Side-chain edits in a minibinder against a nucleotidyltransferase family protein

The target was a nucleotidyltransferase family protein from unclassified Chloroflexota.

Target sequence: MIIGGIAGQLWGSSTVTQDLDICYSREKPNLEHLAEALRELHAKLRGVKEDVPFRLDARTLFNGDSFTFTTDFGALDCLGTPTGTNGYSDLKQAAETMRVGSGLSVRVCSIDDLIRMKRAAGRAKDRQALEELGGLRDERAAGIPKKPRSP

Starting binder sequence: SLLTIVILLVAALDLQLVASGSSNAAKRQSMVNLIKFMKKQIEKLEKIIESPSERRRLRRFKRNLKRLFKRLGKKYGQETKEYNNMVSDTFDDN

Predicted complex (target, then binder):
Amino acid sequence: MIIGGIAGQLWGSSTVTQDLDICYSREKPNLEHLAEALRELHAKLRGVKEDVPFRLDARTLFNGDSFTFTTDFGALDCLGTPTGTNGYSDLKQAAETMRVGSGLSVRVCSIDDLIRMKRAAGRAKDRQALEELGGLRDERAAGIPKKPRSP
Amino acid sequence: SLLTIVILLVAALDLQLVASGSSNAAKRQSMVNLIKFMKKQIEKLEKIIESPSERRRLRRFKRNLKRLFKRLGKKYGQETKEYNNMVSDTFDDN
């Protein structure tokens, strides 16, 4: 599922990012499919010498927790257990499906979980983004009709 | 920065396609839908990009998309002349 700065942009944050962050499930069928997808994208560990052995497979994704890749399409970070969470099953409960085109949708973490993760990371650069996300969350809650007009 | 957002969103959609446990038939249909979506995004980007560095990045992006969809076509049994023409028409430079 999409997390991090792109998830923020999908929720309406003006904060710009250059990386795609995803949280992945550690279930074996998912890891096999994810490893296959990463190989199709020619994913390589960022900042690692070419002679350092790295196997892009389900076992490696299961045993690891945080992978910073370069791909044919840009930077991609894959996290098993993002800081401040209990992993995919935790985030999945509030995740939403967003339509991005005809017949095309992506899974995105909730605004609340995005705020939780950014607070747990504790980065000073995220303070403005946290204020924006808090405002977006509050506007979304206030914009929903809370009760019908009394008869 | 619009180019960066579109590239990253495409990467997310591509990961979703490849990581899917769906049937090969469903994947072939999803590939066609994704190619059509990419065509629309590329057309939008070509109208607004003026920087030489962003234009080079878009050309590399299109080349990588062409290669990816040709590989996925072989993998999921979508190698018709019509499909290969659609991939080339969408991602080749004019």

Nothing was measured in a lab, so every structure and every effect described here is a computed prediction.

The first variant, V18W, enlarged a valine on the binder's first helix that rested against target E36 and A37. With this edit, the binder was predicted to bind about as strongly. The tryptophan found no steady partner and the pose shifted, separating binder L8 from target L20 and binder A19 from target H33. The contacts did not explain why this cost so little. The starting design remained the baseline, the best design so far and the one to receive the next edit.

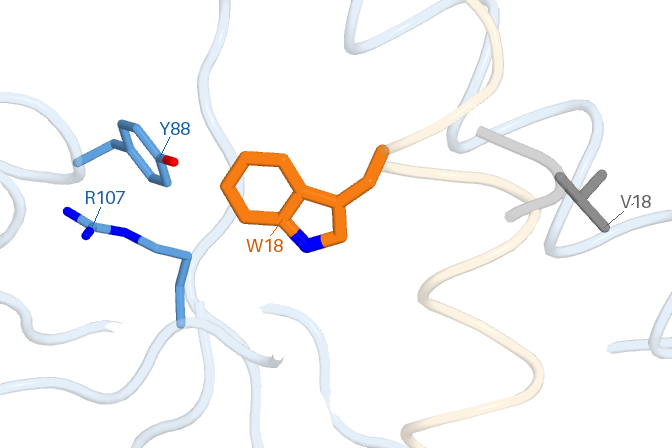
V18W with the old binder laid onto the new pose, showing the old side chain in gray, the new one in orange, and target Y88 and R107 in blue. The close-ups each come from a single predicted structure, whose polar contacts are dashed; the text counts only contacts that most of the models share.

R71N shortened an arginine on the binder's third helix that formed a salt bridge with target E40 and a hydrogen bond to its backbone. Set against the baseline, this variant was a weaker predicted binder. Asparagine made no lasting contact and the binder sat differently, probably because a short, neutral side chain could supply neither the reach nor the charge.

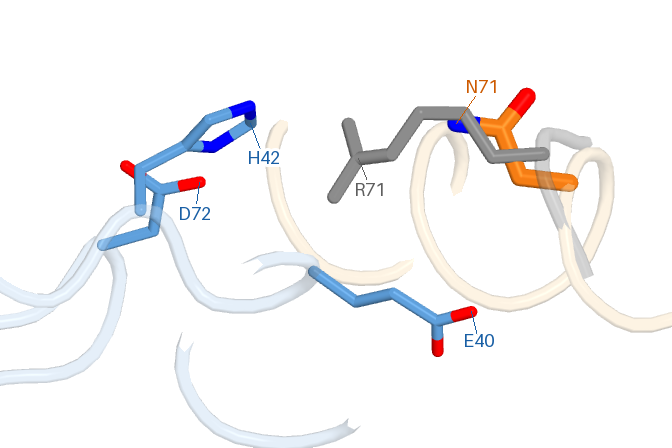
R71N with target E40, H42 and D72.

R71Y put an aromatic ring in place of the same arginine and its links to target E40. The prediction was a large regression from the baseline. No reliable pose emerged, so the tyrosine's contacts could not be read. Together, the two replacements suggested that this acidic spot needed a long, positive partner.

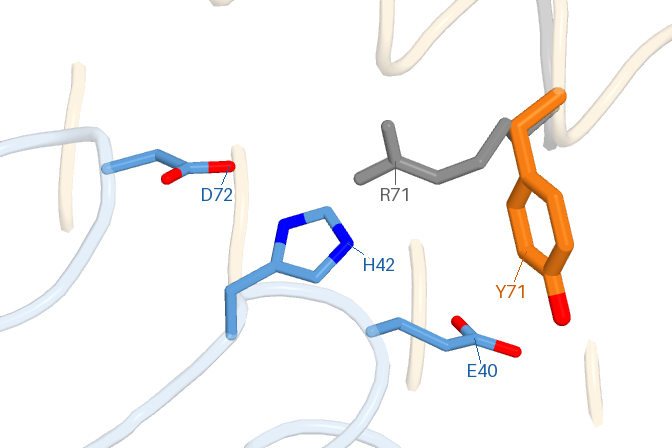
R71Y with target E40, H42 and D72.

S20H changed a binder loop serine that only grazed target H33. The variant was predicted to bind about as well. The histidine settled against target H33, but binder L13, L15 and L72 lost touch with target V106, L41 and E40, respectively. The gain and the losses may have canceled out.

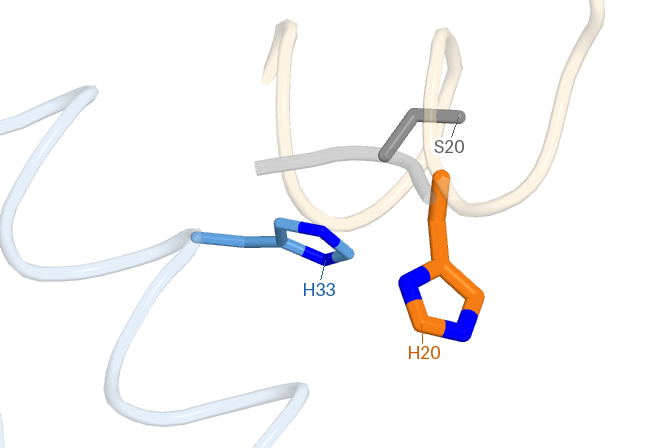
S20H beside target H33.

S1E put a negative side chain at the binder's N-terminus, where serine had brushed target V16. When this edit was modeled, the complex was destabilized. The glutamate held no steady contact, and so little was lost that the contacts offered no clear explanation.

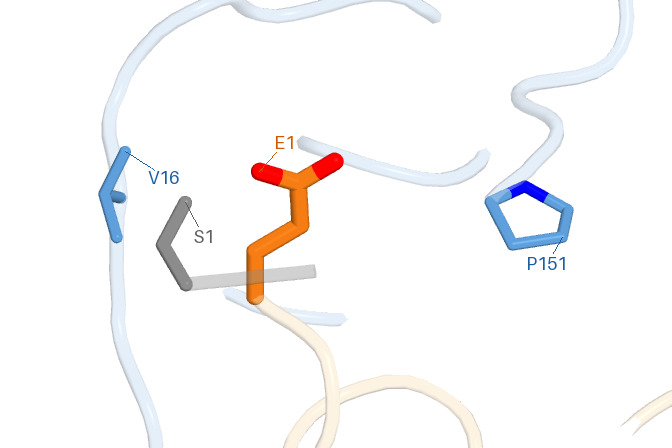
S1E with target V16 and P151.

G21D replaced a binder loop glycine lying just within reach of target H33. With this variant, binding was expected to increase greatly, and it became the baseline. The aspartate still only skimmed target H33. Elsewhere, binder A11 gained contact with target F73, while binder F37 lost target G101. Aspartate may have restrained a flexible loop or suited the nearby histidine electrostatically, but the contacts alone did not account for so large a gain.

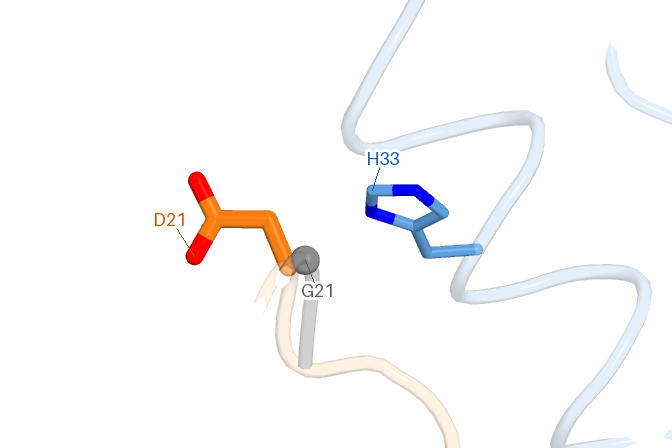
G21D beside target H33.

I7Y, made with G21D in place, changed an isoleucine on the binder's first helix that leaned on target F73. Edited this way, the binder was predicted to bind far less strongly. Tyrosine still met target F73, but binder A11 no longer did. Binder L8 picked up target G74, and binder Q16 hydrogen-bonded to the backbone of target R107. The larger, hydroxyl-bearing ring probably fit poorly among the binder side chains already gathered around that phenylalanine.

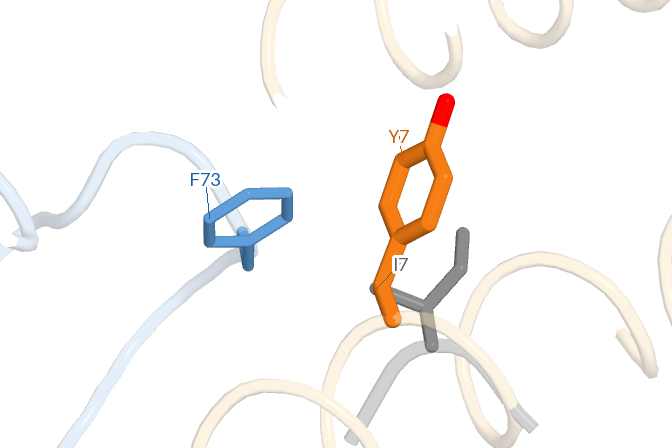
I7Y beside target F73.

D14I swapped an aspartate on the binder's first helix, in marginal contact with target L41 and F73, for a branched hydrophobic residue. The prediction was an improvement, and D14I joined G21D in the baseline. Isoleucine nestled against both target residues, although binder A11 lost target F73 and binder L15 lost target L38. The likely benefit was covering a greasy patch with hydrocarbon instead of a charge that prefers water.

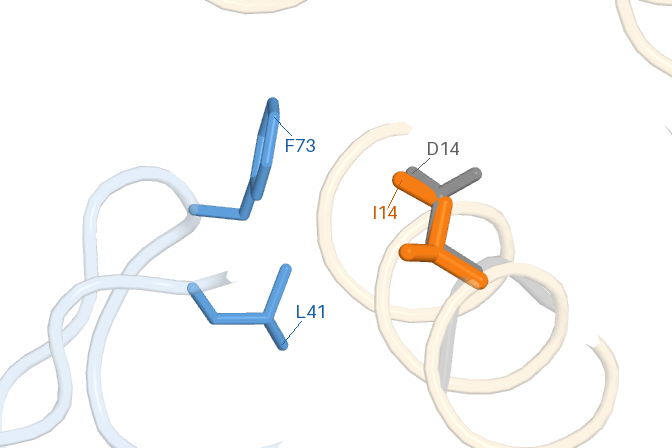
D14I with target L41 and F73.

L15I reshaped the neighboring binder leucine, which sat against target A37, L41 and L76. This variant was predicted to bind about as well and was not kept. Isoleucine held target L41 and L76 but gave up A37, while binder Q16 bonded to the backbone of target R107. Similar size and hydrophobicity were apparently enough here.

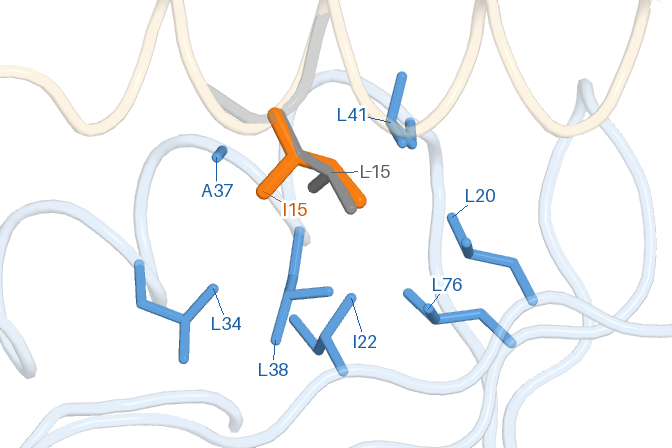
L15I among target residues including A37, L41 and L76.

Q41E added a charge on the binder's second helix, where glutamine had made only glancing contact with target P151. The variant bound about as well in the prediction. Glutamate had no steady partner, and the bond from binder Q16 to target R107 appeared again. The position was probably too peripheral for this charge to matter.

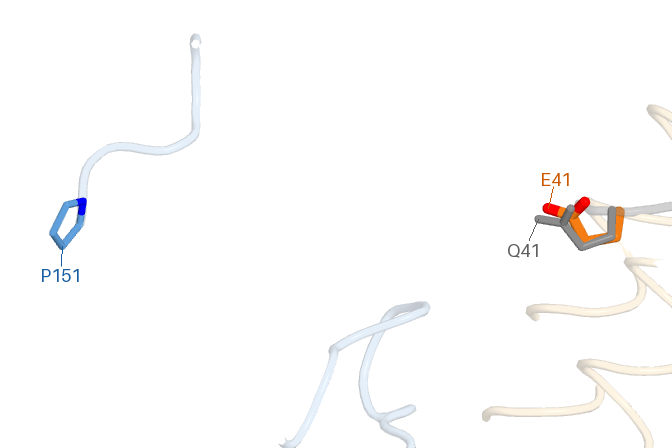
Q41E beside target P151.

L8E put an acid in place of a leucine on the binder's first helix that lay against target I6, D19 and L20. In the model, the complex was destabilized. Glutamate kept those neighbors and even hydrogen-bonded to the backbone of target D19, while binder L9 reached target V100. The new bond probably could not repay the cost of placing a carboxylate between hydrophobic residues and next to another acid.

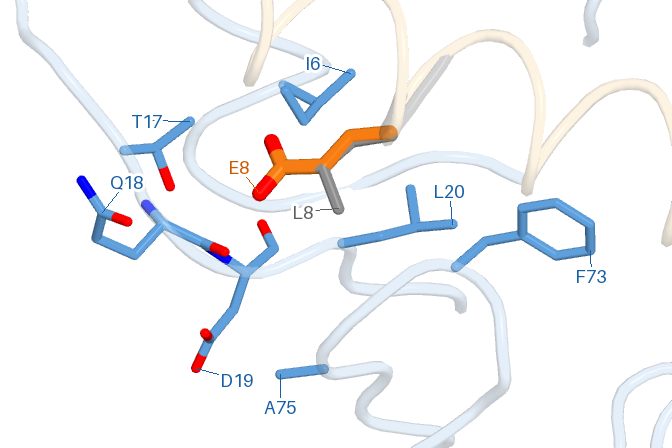
L8E among target residues including I6, D19 and L20.

V18D made an acid of the binder valine that touched target E36 and A37. Binding was expected to decrease relative to the baseline. Aspartate kept only target A37, and binder I14 lost target L41, although binder L68 gained it and binder Q16 bonded to target R107. Since tryptophan had been tolerated here in the starting design, repulsion from target E36 and E40 seemed a likelier cause than the loss of valine's shape.

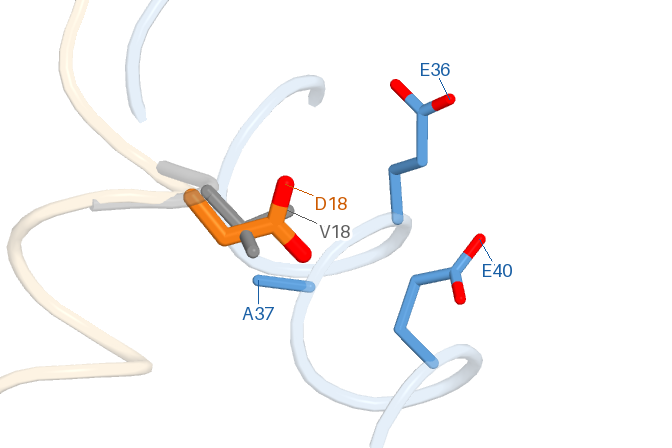
V18D with target E36, A37 and E40.

L34F enlarged a leucine on the binder's second helix that rested on target L104. With this edit, the binder was predicted to bind about as strongly. Phenylalanine only brushed that target leucine, and binder Q16 again bonded to target R107. Either close packing here mattered little or the added bond offset its loss.

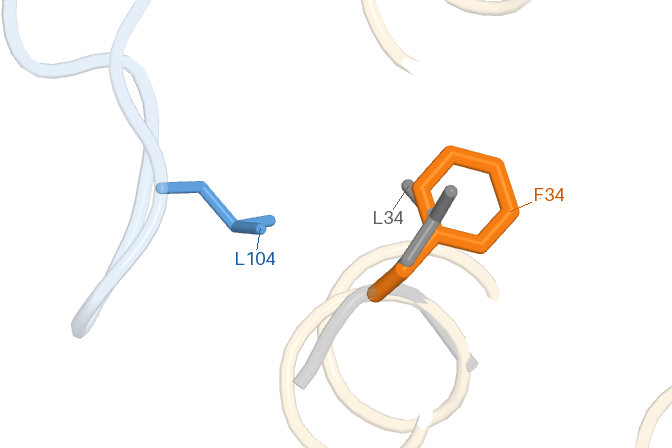
L34F beside target L104.

L9I altered a leucine on the binder's first helix that contacted target P151. Set against the baseline, the variant was a roughly equivalent predicted binder. Isoleucine left the proline and lightly touched target I6 and L10, while binder Q16 bonded to target R107. Contact with the very end of the target chain probably contributed little.

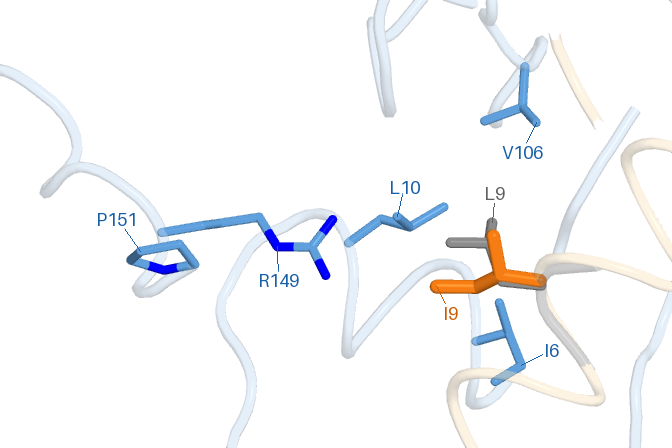
L9I among target residues including I6, L10 and P151.

N33D charged an asparagine on the binder's second helix that lay alongside target L104. The prediction was essentially no change from the baseline. Aspartate kept the contact, and binder Q16 once more bonded to target R107. The nearly identical shape probably sufficed, perhaps with the charge left facing water.

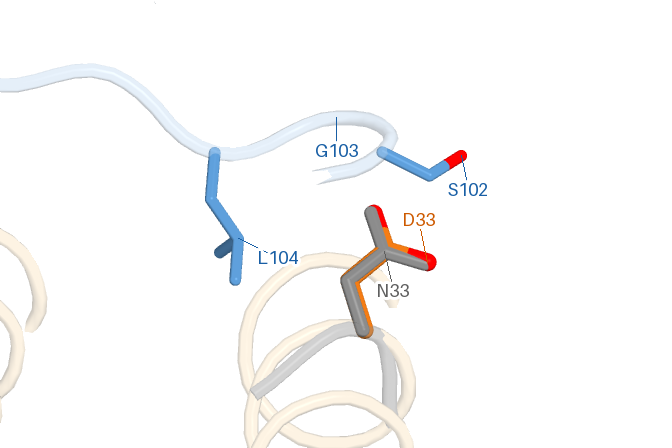
N33D with target S102, G103 and L104.

N64H replaced an asparagine on the binder's third helix that hydrogen-bonded to the backbone of target D72 and touched target F73. The variant was predicted to bind about as well. Histidine lost the hydrogen bond but lay against both residues, so the ring's broader surface may have made up the difference.

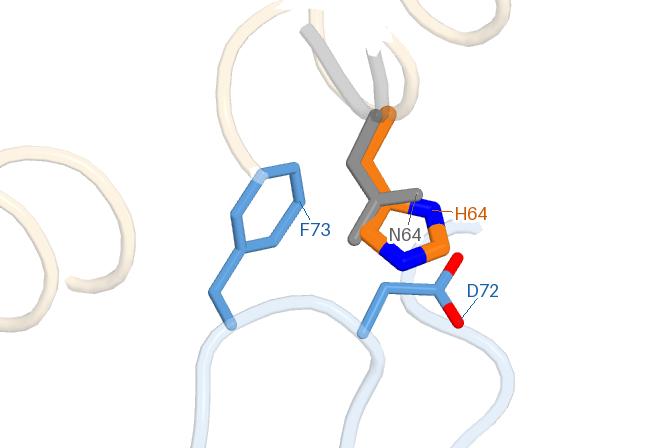
N64H with target D72 and F73.

Q16S shortened a glutamine on the binder's first helix that, in the baseline, hydrogen-bonded to the backbone of target S105. When it was modeled, the complex was essentially unaffected. Serine lost the bond and scarcely reached that residue. This suggested that the glutamine's hydrogen bonds were worth little, consistent with its bond to target R107 having appeared in both neutral and unfavorable variants.

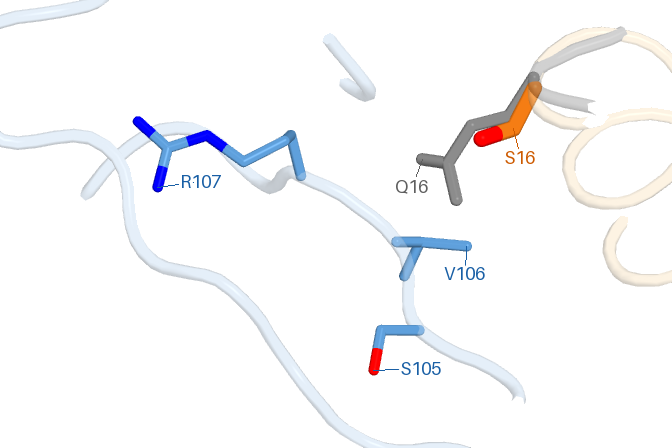
Q16S with target S105, V106 and R107.

I14W put a much larger hydrophobic side chain where the binder's isoleucine met target L41 and F73. With this variant, binding was expected to decrease sharply. Tryptophan kept both partners and spread onto target A37 and E40. Binder A11, Q16 and R67 also gained links to target F73, R107 and D72, respectively. However, binder V18 lost target E36, binder N64 lost target F73, and binder R71 lost its hydrogen bond to the backbone of target E40. The bulky ring probably pried apart interactions more valuable than those it added.

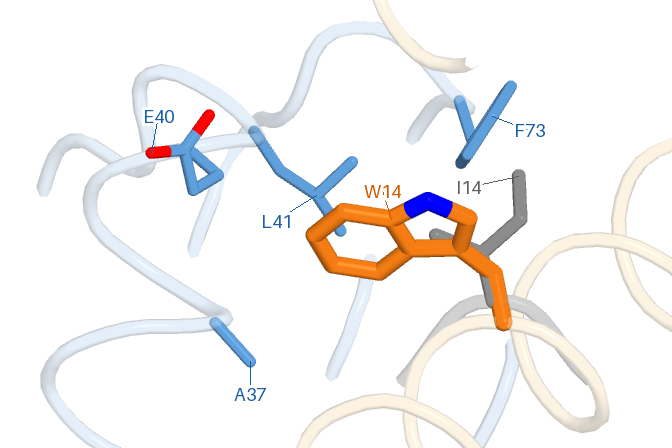
I14W with target A37, E40, L41 and F73.

The best design overall carried G21D and D14I, and was predicted to bind far better than the start, with a confidently modeled interface.

Final binder sequence: SLLTIVILLVAALILQLVASDSSNAAKRQSMVNLIKFMKKQIEKLEKIIESPSERRRLRRFKRNLKRLFKRLGKKYGQETKEYNNMVSDTFDDN

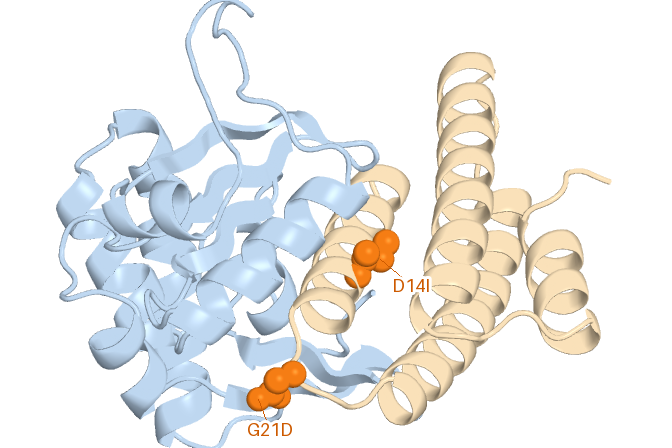
The whole final complex, with the target in pale blue, the binder in pale orange, and the side chains from D14I and G21D as orange spheres.

Against this target, the predictions favored a hydrophobic face of moderately sized side chains on the binder's first helix. Binder L8 covered target I6 and L20, binder I14 bridged target L41 and F73, and either leucine or isoleucine at binder position 15 met target L41 and L76. Binder I7, F61, L65 and L68 gathered around target F73. The acidic target residues E36 and E40 were matched by long, positive binder side chains, with R71 sensitive to both replacements tried and K75 forming salt bridges but untested. Aspartate was strongly favored over glycine at binder loop position 21, for uncertain reasons. Binder positions 9, 16, 20, 33, 34, 41 and 64 each tolerated the one replacement tried.

The predictions disfavored acids at binder positions 1, 8, 14 and 18, tyrosine at 7, tryptophan at 14, and removal of R71. They rewarded side chains that matched the local size and charge, while extra contacts alone did not make a better design.